The target was the SUI1 domain-containing protein of a Marinimicrobia bacterium.

Target sequence: MEEIPNREQNLRIHLDRKVGGKVLTVIRGYRGTSERLKELGKYLRSSCSTGGSVKNNEILIQGNFREKVRDLLQTKGYQAKLSGG

Starting antibody Fv, numbered sequentially along each chain: VH: QVQLVQSGAEVKKPGSSVKVSCKASGGTFSIFEIGWVRQAPGQGLEWVGSVFPKYGLINYARKFQGRVTITADKSSNIAYMELTSLRFEDTAVYYCARFSQGGIKVEDGDDPEDQYVWGQGTTVTVSS VL: QSALTQPPSASGSPGQSVTISCTGTYNEGINPNNVSWYQQHAGKVPKLMIFEINARPSGVPDRFSGSKSGNTASLTVSGLQAEDEADYYCSSETIGDGHIVFGGGTKLTVL

All structures and all gains or losses in binding were computed, and none was checked by experiment.

Heavy Gln101Arg, in CDR-H3, was predicted to bind better than the starting design. The glutamine had only grazed target Lys76, whereas the arginine packed against it, and this closer fit may have outweighed the like charges. The mutant became the incumbent.

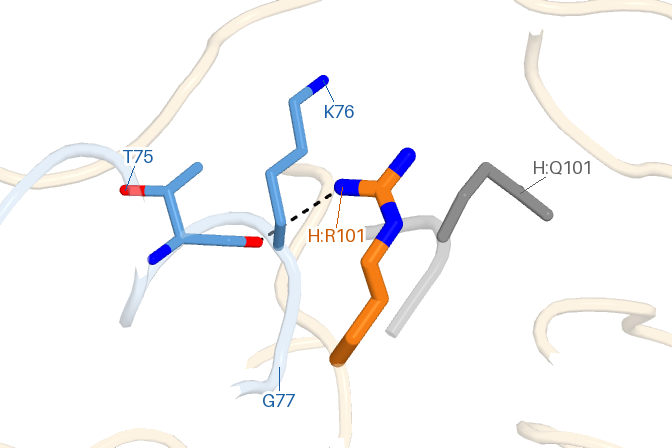
Heavy Gln101Arg beside target Thr75, Lys76 and Gly77, with the old side chain gray, the new one orange and the target blue. Only one of the repeated predictions is pictured each time, with dashes for its possible hydrogen bonds; the text follows the consensus of the predictions, so the two can differ.

Heavy Gly102Arg with light Ile53Val/Gly98Asn ranked far lower. Heavy Arg102 lay near the similarly charged target Arg7, and light residue 53 stayed off the target. Light Asn98 pressed on target Lys76, which lost its salt bridge to light Glu93. No single swap could be blamed.

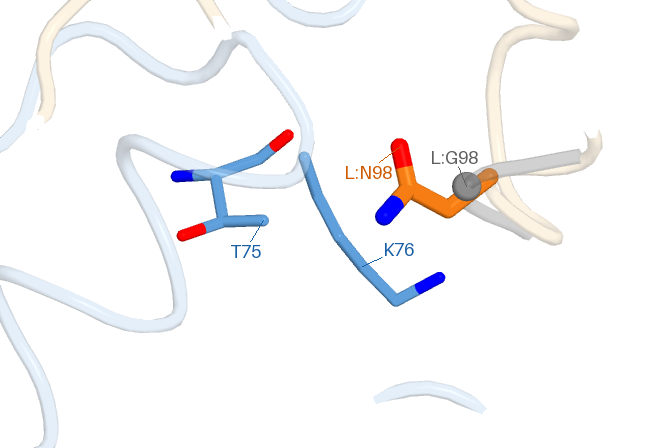
Light Gly98Asn with target Thr75 and Lys76.

Predicted affinity was much lower for light Gly96Thr. This CDR-L3 glycine had skimmed target Glu39, Lys42 and Tyr43. Threonine packed on Lys42, and the salt bridge from light Asp97 to that lysine disappeared, suggesting little room for a branched side chain.

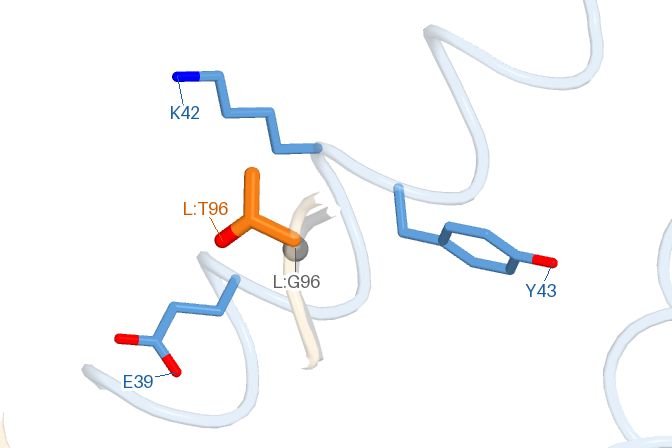
Light Gly96Thr with target Glu39, Lys42 and Tyr43.

Heavy Ile104Gln with light Ala55Leu/Ile95Ala was predicted to bind worse. Heavy residue 104 let go of target Gln74, while light Leu55 rested on target Arg7 as alanine had. Light Ile95 had covered Arg36, Glu39 and Leu40 on a target helix, but alanine reached only Glu39. Reduced hydrophobic packing was a plausible cause.

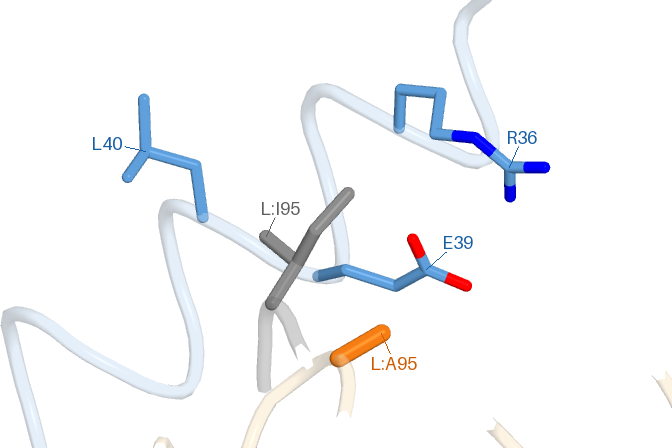
Light Ile95Ala with target Arg36, Glu39 and Leu40.

Heavy Gly103Asn/Ile104Arg with light Glu52Ile ranked much lower, and the complex could not be modelled reliably. The swaps replaced a glycine near target Gln79, an isoleucine lying on target Gln74, and the CDR-L2 glutamate that paired with target Arg7. Losing that charge pair may have mattered, but it was not tested separately.

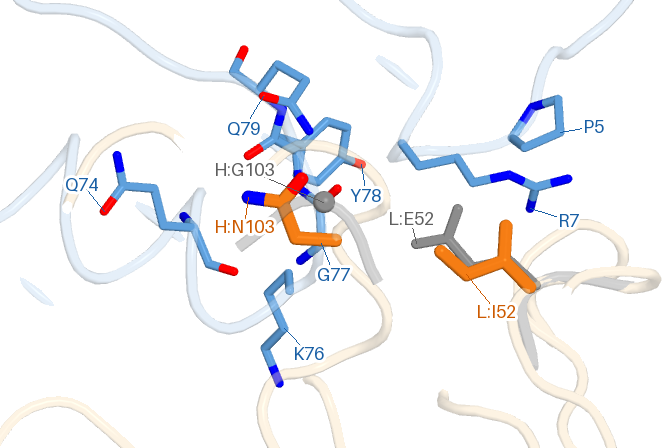
Light Glu52Ile and heavy Gly103Asn, overlaid on the earlier pose, near target Arg7, Gln74 and Gln79.

On its own, heavy Gly102Arg was predicted to be strongly deleterious. The glycine had brushed target Gly77, and the arginine found no stable partner to offset its bulk. Heavy Phe52 also lost its packing on target Asp71.

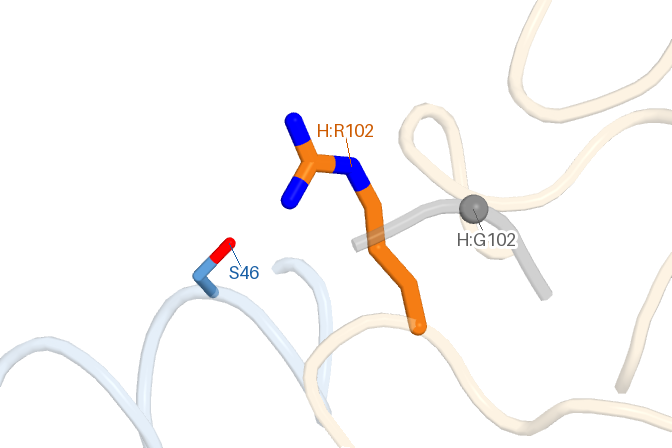
Heavy Gly102Arg with target Ser46.

Heavy Asp111Thr was predicted to be neutral and was not retained. Neither side chain at this CDR-H3 position engaged the target consistently.

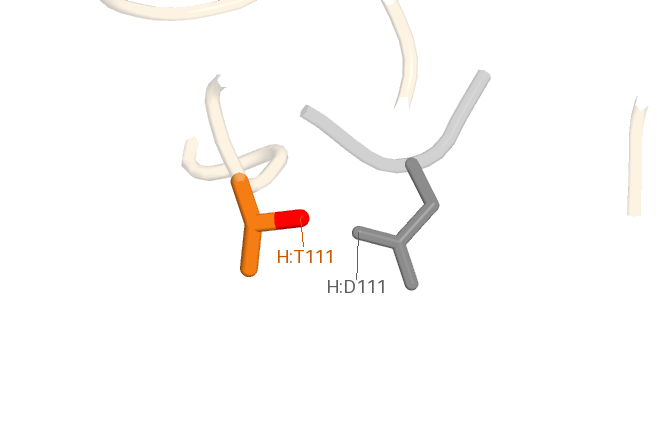
Heavy Asp111Thr, with no target residue near enough to draw.

Light Ile95Leu ranked lower. Leucine kept target Arg36 and Glu39 but missed Leu40, and light Asp97 lost its salt bridge to target Lys42. Alanine had also missed Leu40, so the site appeared to need the shape of isoleucine as well as its hydrophobicity.

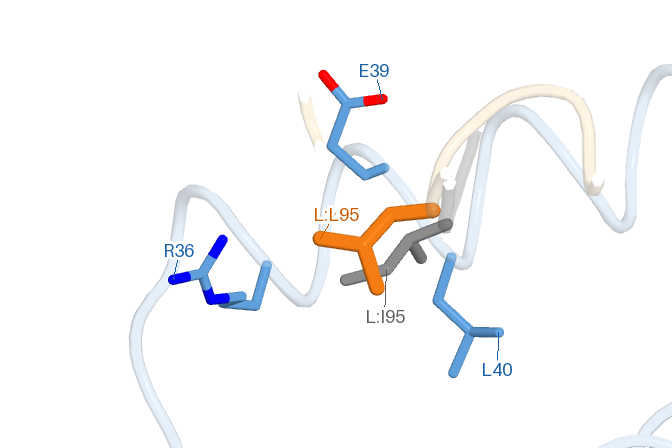
Light Ile95Leu with target Arg36, Glu39 and Leu40.

For heavy Leu57Lys, predicted affinity fell sharply and no dependable binding geometry emerged. The CDR-H2 leucine had nestled against target Ser47 and Leu72. A charge was probably costly on this partly nonpolar patch, particularly with target Lys68 nearby.

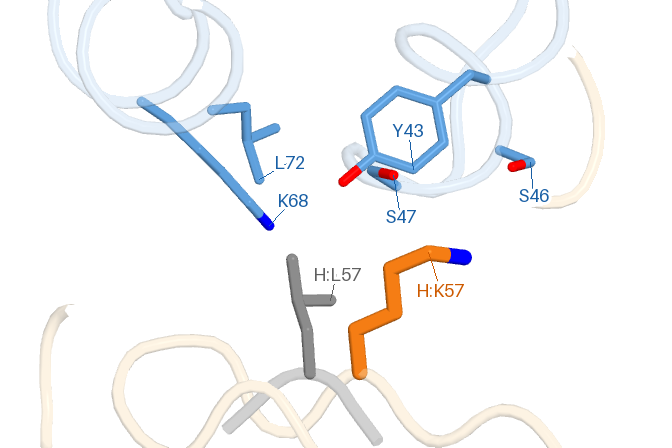
Heavy Leu57Lys with target Ser47, Lys68 and Leu72.

Light Ala55Arg was predicted to be beneficial and gave the new incumbent. The local contacts did not explain this, since the arginine touched target Arg7 less than alanine had. Elsewhere, however, heavy Arg101 gained a salt bridge to target Asp71 and a hydrogen bond to target Gln74, so the benefit may have been indirect.

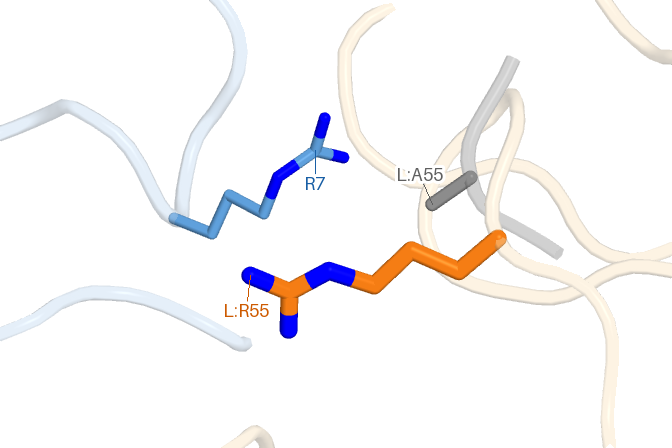
Light Ala55Arg with target Arg7.

Light Gly98Asn alone was predicted to bind far worse. The glycine backbone had hydrogen-bonded to target Lys76. Asparagine bonded to that lysine through its side chain and packed on target Tyr43, but heavy Phe52 and Arg101 lost packing on target Asp71 and Gln74, respectively. The added bulk may have nudged the partners out of register.

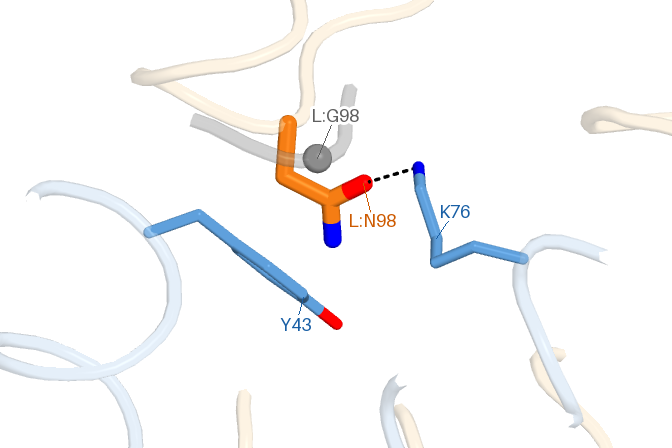
Light Gly98Asn with target Tyr43 and Lys76.

Heavy Phe99Arg ranked level with the incumbent and was set aside. Unlike the phenylalanine, the arginine reached target Thr75. It also brought positive charge close to target Lys76, which lost its bonds to heavy Glu33 and light Gly98, so gains and losses may have cancelled.

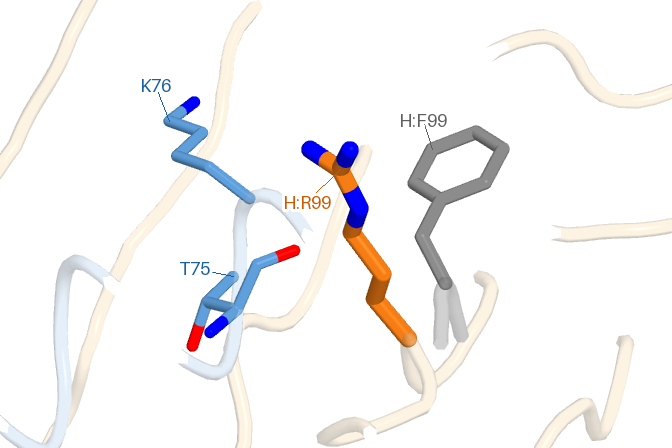
Heavy Phe99Arg with target Thr75 and Lys76.

Heavy Gly102Arg/Ile104Ser with light Asp97Lys ranked far below the incumbent. Heavy Arg102 settled on target Gly77, but heavy Ser104 retained little of the isoleucine's contact with target Gln74. The charge reversal at light 97 removed the salt bridge to target Lys42, a likely contributor.

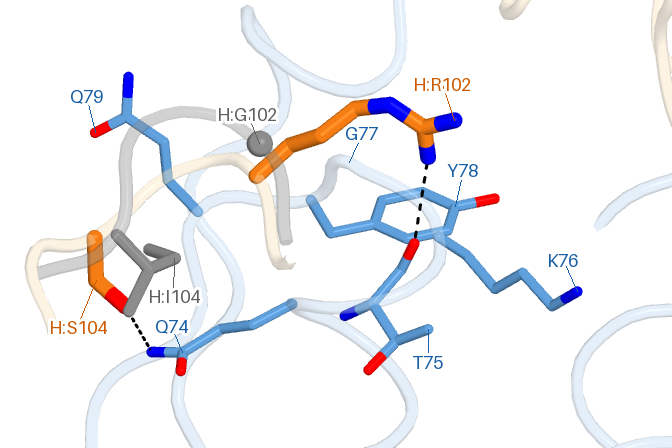
Heavy Gly102Arg/Ile104Ser beside target Gln74 through Gln79.

A large drop in predicted affinity followed heavy Ile58Thr, although neither side chain held a contact with the target. The pose shifted, and heavy Arg101 parted from target Asp71 and Gln74. The isoleucine may have supported CDR-H2 from within the antibody.

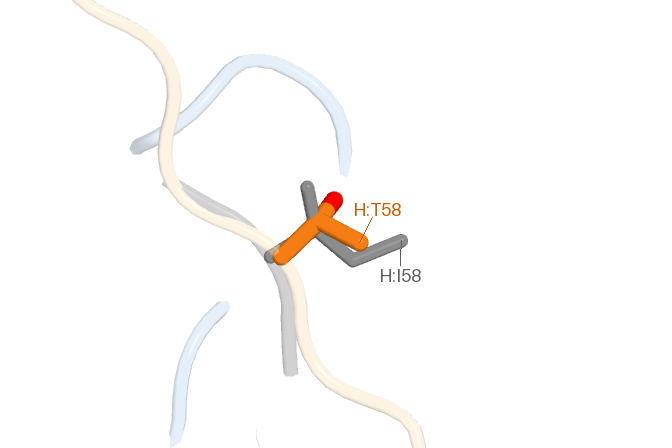
Heavy Ile58Thr, with no target residue within drawing distance.

Light Gly29Tyr/Ile53Met/Gly98Tyr was predicted to be highly deleterious. Light Tyr29 found no lasting contact, and light Met53 gave up the isoleucine's packing on target Pro5. Light Tyr98 lay against target Tyr43 and Lys76 without the glycine's backbone hydrogen bond, consistent with crowding there. Heavy Arg101 again left target Asp71.

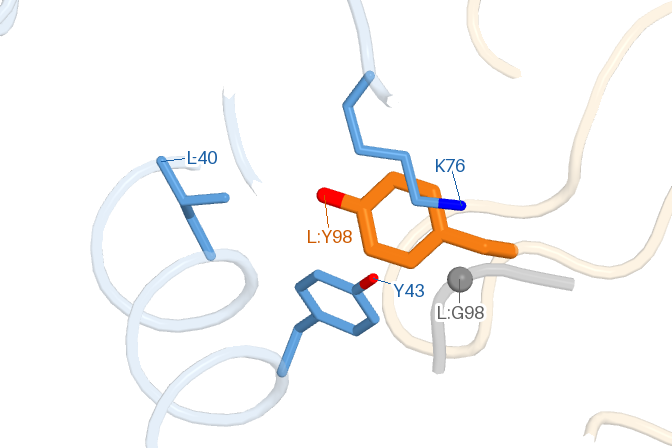
Light Gly98Tyr with target Leu40, Tyr43 and Lys76.

Heavy Ser100Tyr with light Asn34Gln/Arg55Ser was predicted to bind much worse. Heavy Tyr100 lost the serine's slight contact with target Thr75. Light Gln34 hydrogen-bonded to target Asn6 rather than to the Lys76 backbone, and light Ser55 only grazed target Arg7. Heavy Arg101 exchanged target Asp71 for the like charge of Lys76, possibly because light Arg55 was gone.

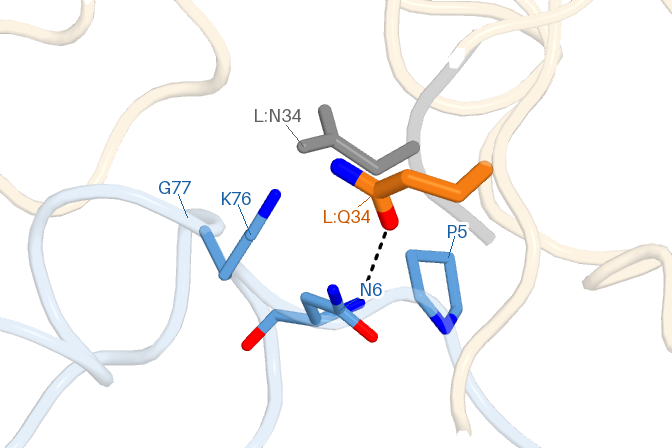
Light Asn34Gln with target Pro5, Asn6, Lys76 and Gly77.

Heavy Gly102Arg with light Ile30Val/Glu93Asp ranked higher and became the incumbent. This time heavy Arg102 packed on target Arg7, Gly77 and Gln79, and its backbone hydrogen-bonded to that of target Gln74. Light Val30 stayed marginal to target Arg36, and the shorter light Asp93 eased away from target Lys76. Every earlier mutant carrying heavy Arg102 had ranked far lower, so its fit apparently depended on the surrounding residues, and the gain could not be assigned to one swap.

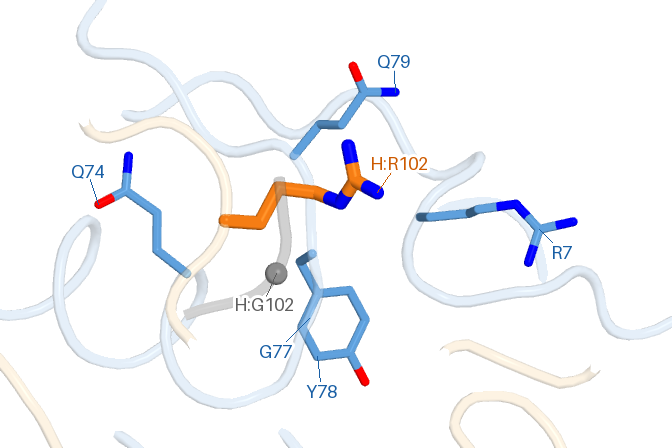
Heavy Gly102Arg with target Arg7, Gln74, Gly77, Tyr78 and Gln79.

This mutant was the best design overall, carrying heavy Gln101Arg/Gly102Arg and light Ile30Val/Ala55Arg/Glu93Asp. It was predicted to bind far better than the starting design, with a confidently modelled interface.

Final sequence: VH: QVQLVQSGAEVKKPGSSVKVSCKASGGTFSIFEIGWVRQAPGQGLEWVGSVFPKYGLINYARKFQGRVTITADKSSNIAYMELTSLRFEDTAVYYCARFSRRGIKVEDGDDPEDQYVWGQGTTVTVSS VL: QSALTQPPSASGSPGQSVTISCTGTYNEGVNPNNVSWYQQHAGKVPKLMIFEINRRPSGVPDRFSGSKSGNTASLTVSGLQAEDEADYYCSSDTIGDGHIVFGGGTKLTVL

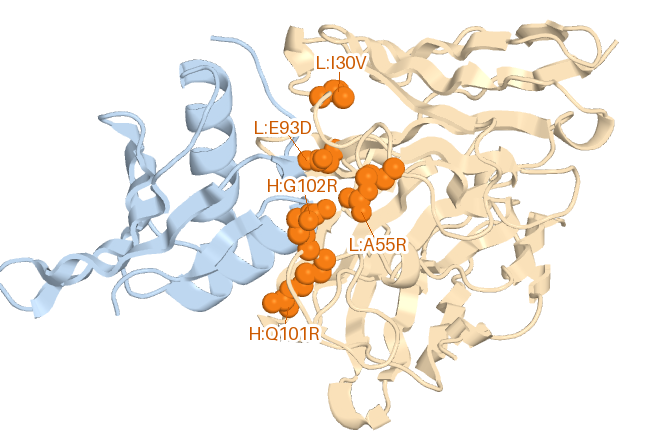
The final complex, with the target pale blue, the binder pale orange and side chains that differ from the start as orange spheres.

Overall, the predictions favored a heavy chain that gripped the target helix bearing Asp71, Leu72, Gln74 and Thr75. Heavy Lys54 and Arg101 supplied positive charge for Asp71, while heavy Phe52 and Tyr55 supplied aromatic packing. Heavy Leu57 provided a nonpolar side chain beside target Ser47. The target's basic residues were met by acidic or polar partners: heavy Glu33 at Lys76, light Asp97 at Lys42, and light Glu52 and Asn54 at Arg7. Light Asn33 and Asn34 added hydrogen bonds to the target's N-terminal loop and Lys76 backbone, though several of these positions were never varied alone.

The models also preferred isoleucine at light 95, reaching target Leu40, and glycine at light 96 and 98, where the backbone made the hydrogen bonds. Arginine was favored at light 55, apparently indirectly, and at heavy 102 only in the final combination. They disfavored side chains at those CDR-L3 glycines, lysine at heavy 57, threonine at heavy 58, and swaps that broke the salt bridges to target Lys42 or Asp71.